Interviewer: The target is a transposase IS200-like domain-containing protein from Sporomusaceae.

Its sequence: MKIPYIKHNHSICLLVYHFVTVTKRRKPEFEGIDLKLFKAAIANYPITIHVGEIMPDHIHLLIQAPAIFSPAYLAKLIKGCSSRAIGKDQKENWHGFSTGYFISTTGGTAVDAVKAYIENQKHED

The starting minibinder: QLLEPNSGESRAFMKKHDEAAARLMKKYGVTDDDVERAMEGYAKVSPETLARANDVAEEIAAIMNQ

In silico complex, binder last:
């Protein structure tokens, strides 16, 4: 699969990541949520969401960010900013993300690891 | 309250990154504060700091793409 490259004129070397997280207790609270909400939530940071798949109880994002940025901080930033935006839109119908997430490079085994992560979360309901 | 990834693969990935970043940031004189400010916007750091941050980033990327 060829990933489209968005040319952000930056002097800092970038990495591309798979990022996956689920709703608290797998509630179907992403229903009706558009990828544009996630992109807008982080628009002020030098982080790009290339593409994403939004399912009722989980999201899978392909993100690009400077390699010097900590993966843990990327996850916290994306989840925190997105949670605030979703909560503003959904009010009491939003109960948050689970505490966990998956983040890794886009290397050859990453797709299988993403699928395994998502399947494992479903079985732990 | 984002705390930990749920996957051993993600934990291994993050550990590899963080260990490389700690070593390389010390090598190039880039602080955690420099990175935090750069994450908020590149204009918040000097061009010299941004250049050193890029040296770190290039070496991290080389390690992570191995």
């Amino acid at each position: 699969m060829k990933i489209p490259y968005i040319k952000h004129n930056h002097s800092i070397c970038l990495l591309v990541y798979h990022f996956v997280t689920v709703t608290k207790r797998r509630k179907p609270e992403f229903e009706g949520i558009d990828l544009k909400l996630f992109k807008a939530a982080i628009a002020n940071y030098p982080i790009t969401i290339h593409v994403g798949e939004i399912m009722p109880d989980h999201i899978h994002l392909l993100i690009q960010a400077p390699a010097i940025f900590s993966p843990a901080y990327l996850a916290k930033l994306i989840k925190g900013c997105s949670s605030r935006a979703i909560g503003k839109d959904q009010k009491e119908n939003w109960h948050g993300f689970s505490t966990g997430y998956f983040i890794s490079t886009t290397g050859g085994t990453a797709v299988d690891a993403v699928k395994a992560y998502i399947e494992n979360q479903k079985h732990e309901d | 309250q984002l705390l930990e990834p749920n996957s051993g693969e993600s934990r291994a990935f993050m550990k590899k990154h963080d260990e490389a970043a700690a070593r390389l940031m010390k090598k190039y004189g880039v602080t955690d504060d420099d990175v935090e400010r750069a994450m908020e916007g590149y204009a918040k750091v000097s061009p010299e700091t941004l250049a050193r941050a890029n040296d770190v980033a290039e070496e991290i990327a080389a390690i992570m793409n191995q």

Every structure and binding outcome here is computed rather than measured.

The first round changes the binder's M25 to glutamine. What does M25Q do?

Designer: M25, in the first helix, rests against the target's I68. Predicted affinity falls sharply. The glutamine only grazes I68 and the binder shifts, probably because a polar amide is a poor partner for isoleucine.

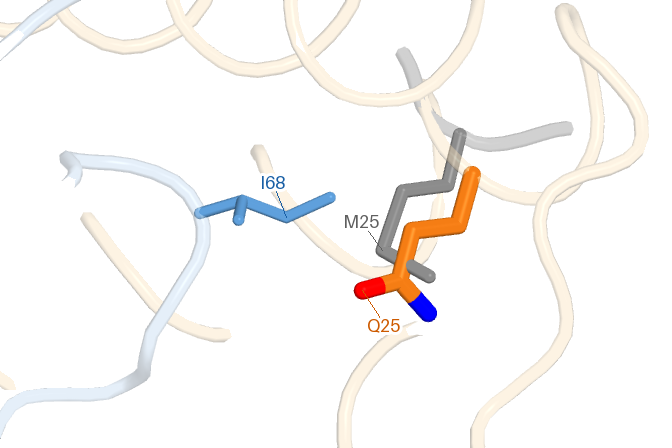
M25Q beside the target's I68, with the old side chain gray, the new one orange and target residues blue. In every panel, a dashed line is a polar contact in that particular model; a bond that most other predictions lack is treated as absent in the text.

Interviewer: What about H17W, in the same helix?

Designer: The binder's H17 hydrogen-bonds to the backbone of target A67 and F69 and touches P71. The variant is expected to be a stronger binder and becomes the reference. Tryptophan keeps the A67 bond and lies against I68, F69, S70 and P71, so its broader ring plausibly covers this stretch better. The binder also resettles: its L3 and P5 gain contacts, while its M14 and I60 lose some.

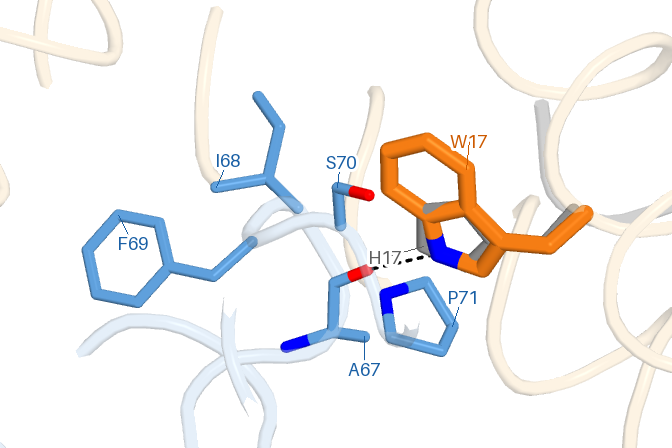
H17W with target residues A67 through P71.

Interviewer: And W17D?

Designer: That replaces the ring spanning target A67 to P71. The modelled interface deteriorates badly, leaving no reliable placement for the binder. Aspartate likely covers too little and brings charge to a mostly nonpolar patch.

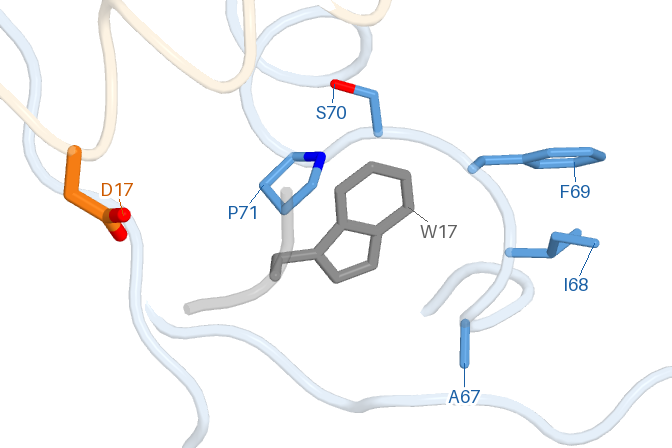
W17D alongside the target's A67, I68, F69, S70 and P71.

Interviewer: How do E9F and F13M fare together?

Designer: Both are in the first helix. E9 touches target F102, while F13 sits among target Y17, P71, I103, S104 and T105. The pair is expected to hurt greatly. No dependable binding arrangement emerges, and this round cannot separate the two changes.

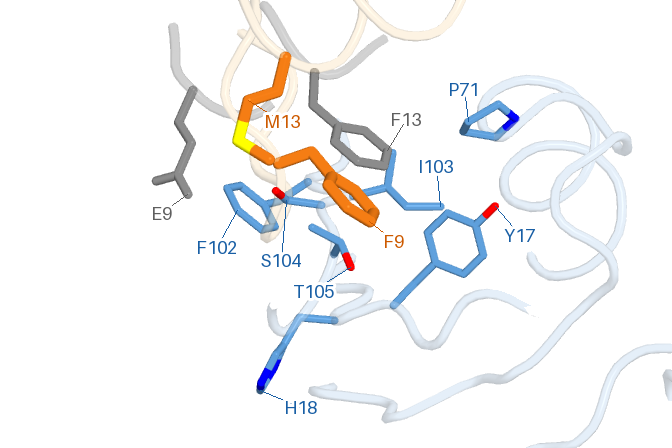
E9F and F13M near target residues including Y17, P71 and F102 through T105.

Interviewer: What happens with N6L, in the opening loop?

Designer: N6 makes a backbone-to-backbone hydrogen bond with target Y101. Predicted affinity holds about steady, and the reference stays. Leucine has no lasting contact, and the binder's L3 and P5 lose contacts as its M14 regains target A72. These loop contacts seem to carry little weight.

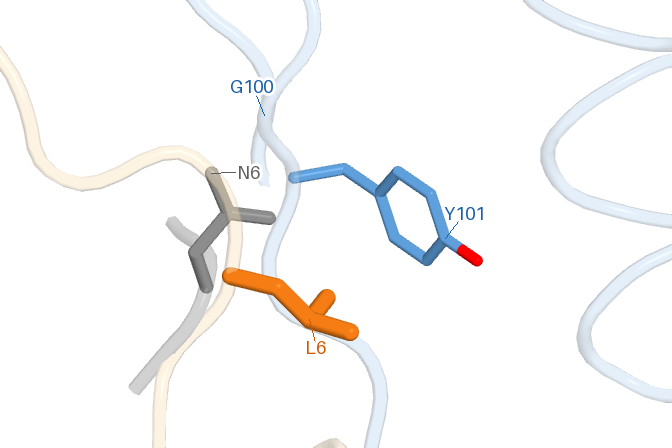
N6L near the target's G100 and Y101.

Interviewer: And A43Q?

Designer: A43, in the loop after the second helix, has no consistent contact with the target. The modelled interface is essentially unchanged. Glutamine finds no partner either, which probably explains it.

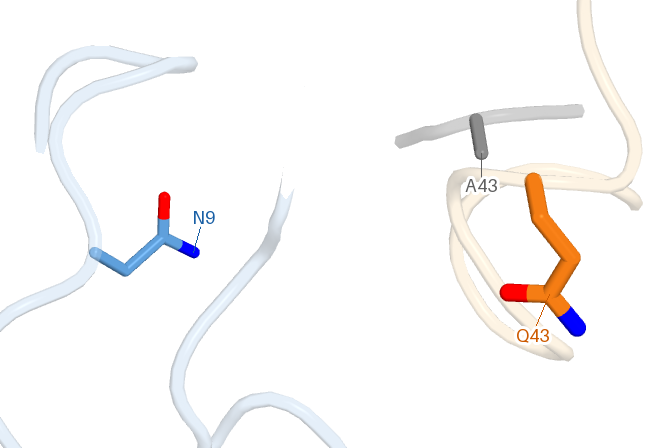
A43Q with the target's N9.

Interviewer: Back in the first helix, what does S10M do?

Designer: S10 lies against target F102 and hydrogen-bonds to the backbone of I103. The variant is expected to be a much weaker binder, with no convincing position on the target. Methionine lacks the hydroxyl and may be too large so close to the target's strand.

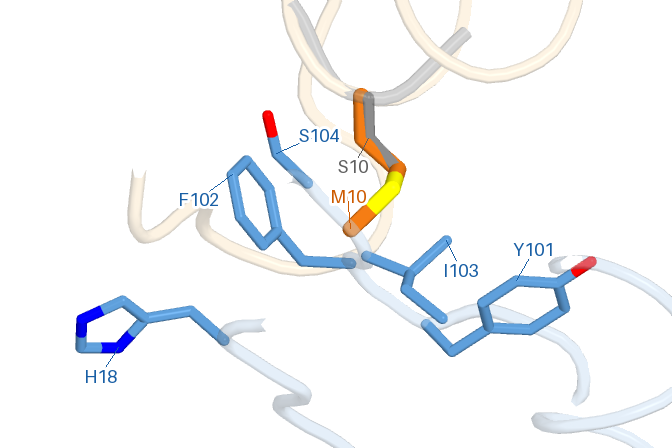
S10M beside the target's H18 and Y101 through S104.

Interviewer: What about reversing a charge with E9R?

Designer: E9 leans on target F102. Predicted affinity hardly moves. Arginine makes no persistent contact, suggesting that neither the negative charge nor that contact is essential.

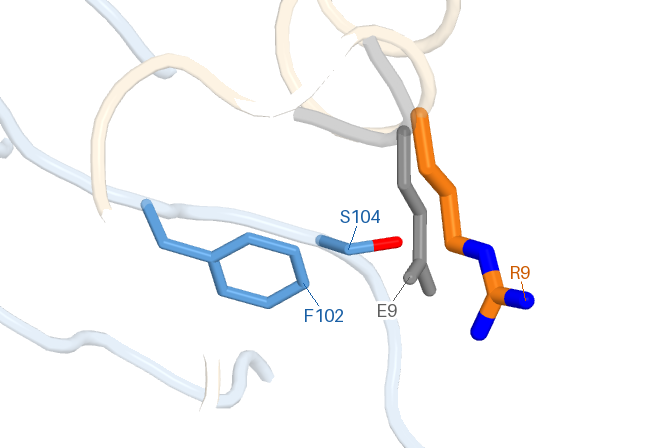
E9R with the target's F102 and S104.

Interviewer: How does W17T compare?

Designer: W17 bonds to the target's A67 backbone and covers I68 through P71. The change is expected to hurt severely, and the binder's placement becomes uncertain. Threonine is uncharged, so together with aspartate it points to losing the large ring as the problem.

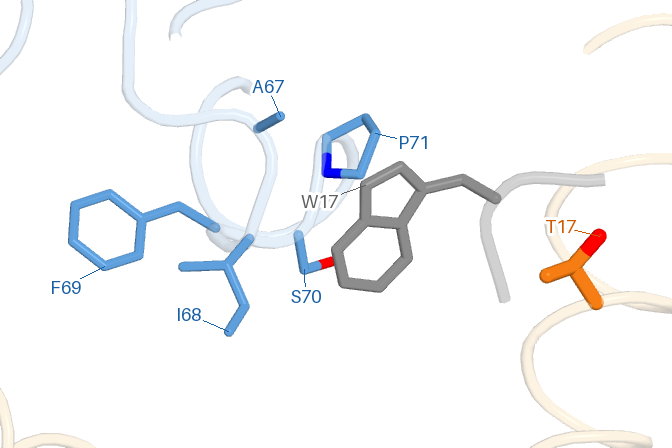
W17T against the target's stretch from A67 to P71.

Interviewer: Next come F13Y and M64S together.

Designer: F13 occupies the site between target Y17, P71 and I103 through T105. M64, in the third helix, touches target L15. Predicted affinity drops steeply, and no trustworthy complex forms. Burying a hydroxyl at 13 or removing nonpolar contact at 64 could each be responsible.

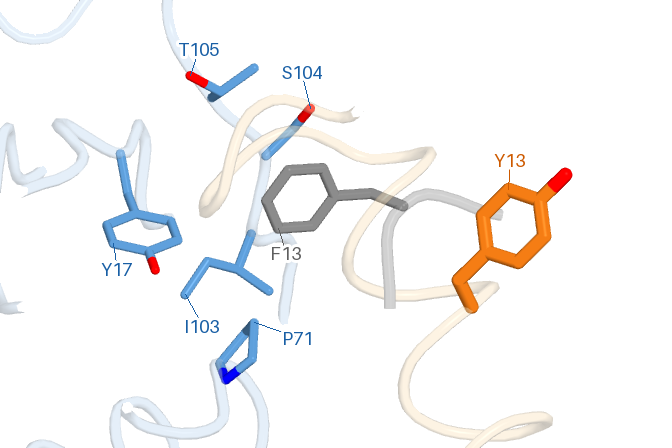
F13Y among the target's Y17, P71, I103, S104 and T105.

Interviewer: What does L50F do in the third helix?

Designer: L50 rests on target I12. The modelled interface deteriorates considerably. Phenylalanine still touches I12, while the binder's A57 trades target C13 for I68. The ring may nudge the helix, but the contacts don't explain so large a loss.

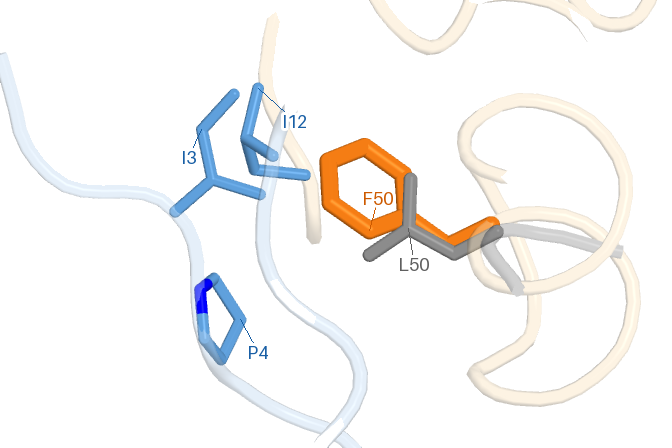
L50F near the target's I3, P4 and I12.

Interviewer: And S10R combined with L50P?

Designer: S10 meets target F102 and the I103 backbone, and L50 meets I12. This is expected to be a far weaker binder, without a credible docked position. Arginine could crowd the strand and proline could disturb the third helix, but their effects can't be told apart.

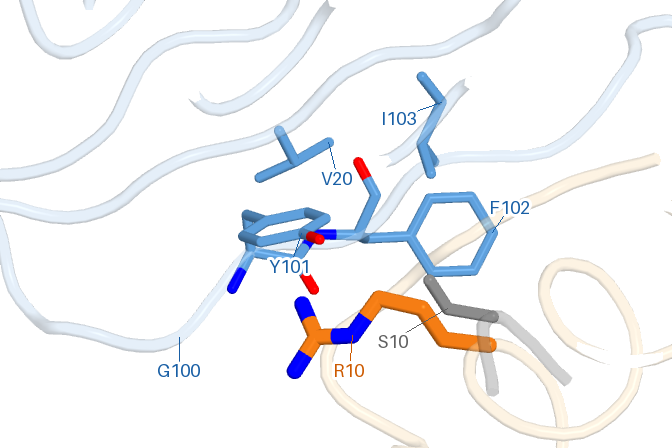
S10R beside the target's V20 and G100 through I103.

Interviewer: What about S7M, in the opening loop?

Designer: S7 only brushes target F102. Predicted affinity falls a long way, and the binder has no reliable placement. So faint an original contact doesn't account for that.

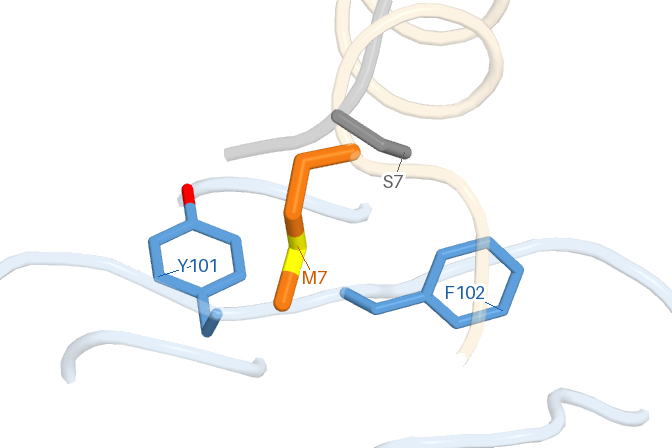
S7M near the target's Y101 and F102.

Interviewer: How does L50K turn out?

Designer: It replaces the leucine lying against target I12. The change is expected to hurt badly, leaving the bound arrangement uncertain. Lysine's charge suits isoleucine poorly, and since phenylalanine also fares poorly, the site probably needs leucine's shape as well as its nonpolar character.

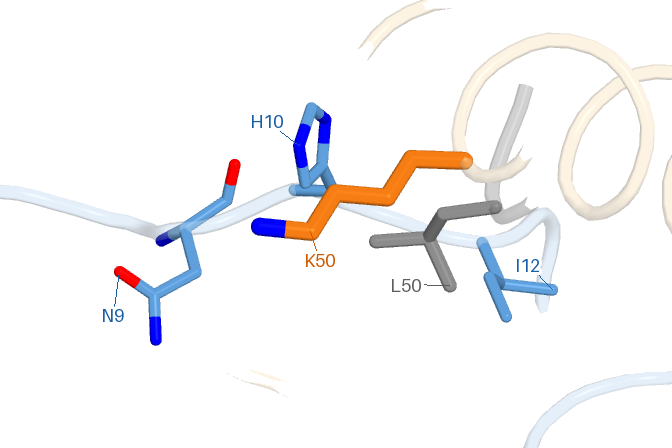
L50K with the target's N9, H10 and I12.

Interviewer: Now F13M together with M39Q?

Designer: F13 contacts target Y17, P71 and I103 through T105, and M39, in the second helix, contacts F69 and Y73. The modelled interface improves, making this the reference. Both new residues keep those partners, and the binder's M64 also reaches target T105. Flexible methionine may settle in more easily, or glutamine may suit the edge beside Y73, but neither change is isolated. Methionine at 13 is evidently acceptable here, which casts suspicion on E9F in the earlier pair.

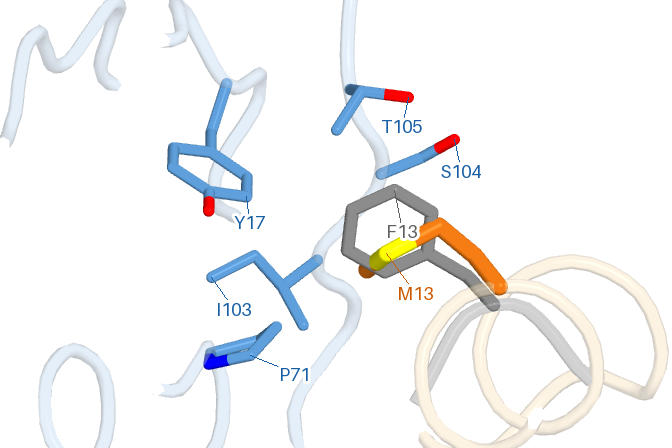
F13M with the target's Y17, P71 and I103 through T105.

Interviewer: What does L2I do, near the binder's start?

Designer: L2 touches target H58. Predicted affinity stays about level, so the reference stands. Isoleucine holds no steady contact, while the binder's E9 gains a hydrogen bond to target S104. The H58 contact appears dispensable.

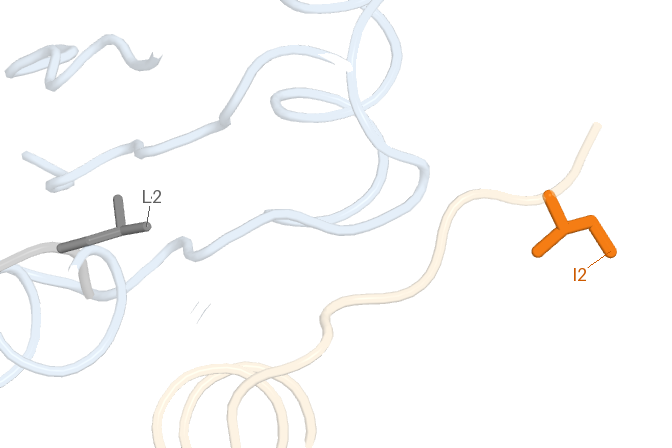
L2I, with no target residue close enough to be drawn.

Interviewer: And M13I with N54H?

Designer: M13 reaches target Y17, P71 and I103 through T105. N54, in the third helix, touches I12 and hydrogen-bonds to the C13 backbone. The pair is expected to make a much weaker binder. Isoleucine keeps only S104 and T105, and histidine touches I12 and C13 without the bond. The binder's S10 and M14 lose contacts with target F102 and I103 respectively, though its E9 gains a bond to S104. Either the shorter, branched side chain at 13 or the missing bond at 54 could explain the loss.

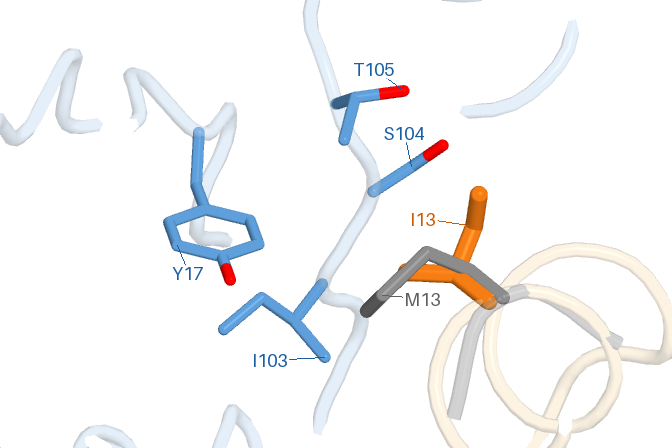
M13I beside the target's Y17, I103, S104 and T105.

Interviewer: Which design comes out best overall?

Designer: The one carrying H17W, F13M and M39Q. It is expected to be a far stronger binder than the start, and its interface is predicted with confidence.

Its sequence: QLLEPNSGESRAMMKKWDEAAARLMKKYGVTDDDVERAQEGYAKVSPETLARANDVAEEIAAIMNQ

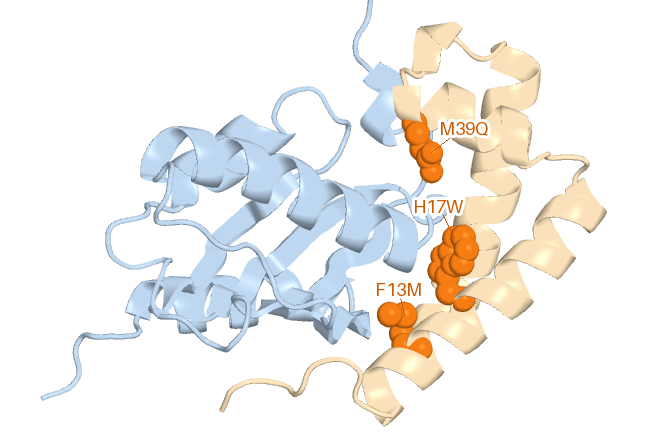
The whole final complex, with the target pale blue, the binder pale orange and side chains that differ from the start as orange spheres.

Interviewer: So what does this target want from a binder?

Designer: The predictions favor a first helix with three well-fitted side chains. Position 17 wants a large ring, best tryptophan among those tried, covering target A67 to P71. Position 13 suits methionine or phenylalanine, which reach across Y17, P71 and I103 through T105. Position 10 favors a small serine bonding to the I103 backbone.

Around these, the favored design sets V35 against target I68 and F69, and Q39 against F69 and Y73. Its third helix puts leucine at 50 on target I12, N54 on the C13 backbone and M64 on L15 and T105, though the latter two are only tested in pairs.

The predictions disfavor small polar residues at 17, long ones at 10, aromatic or charged ones at 50, glutamine at 25 and methionine at 7. Binder positions 2, 6 and 43 tolerate the changes tried, as 9 tolerates arginine, but none brings a predicted gain.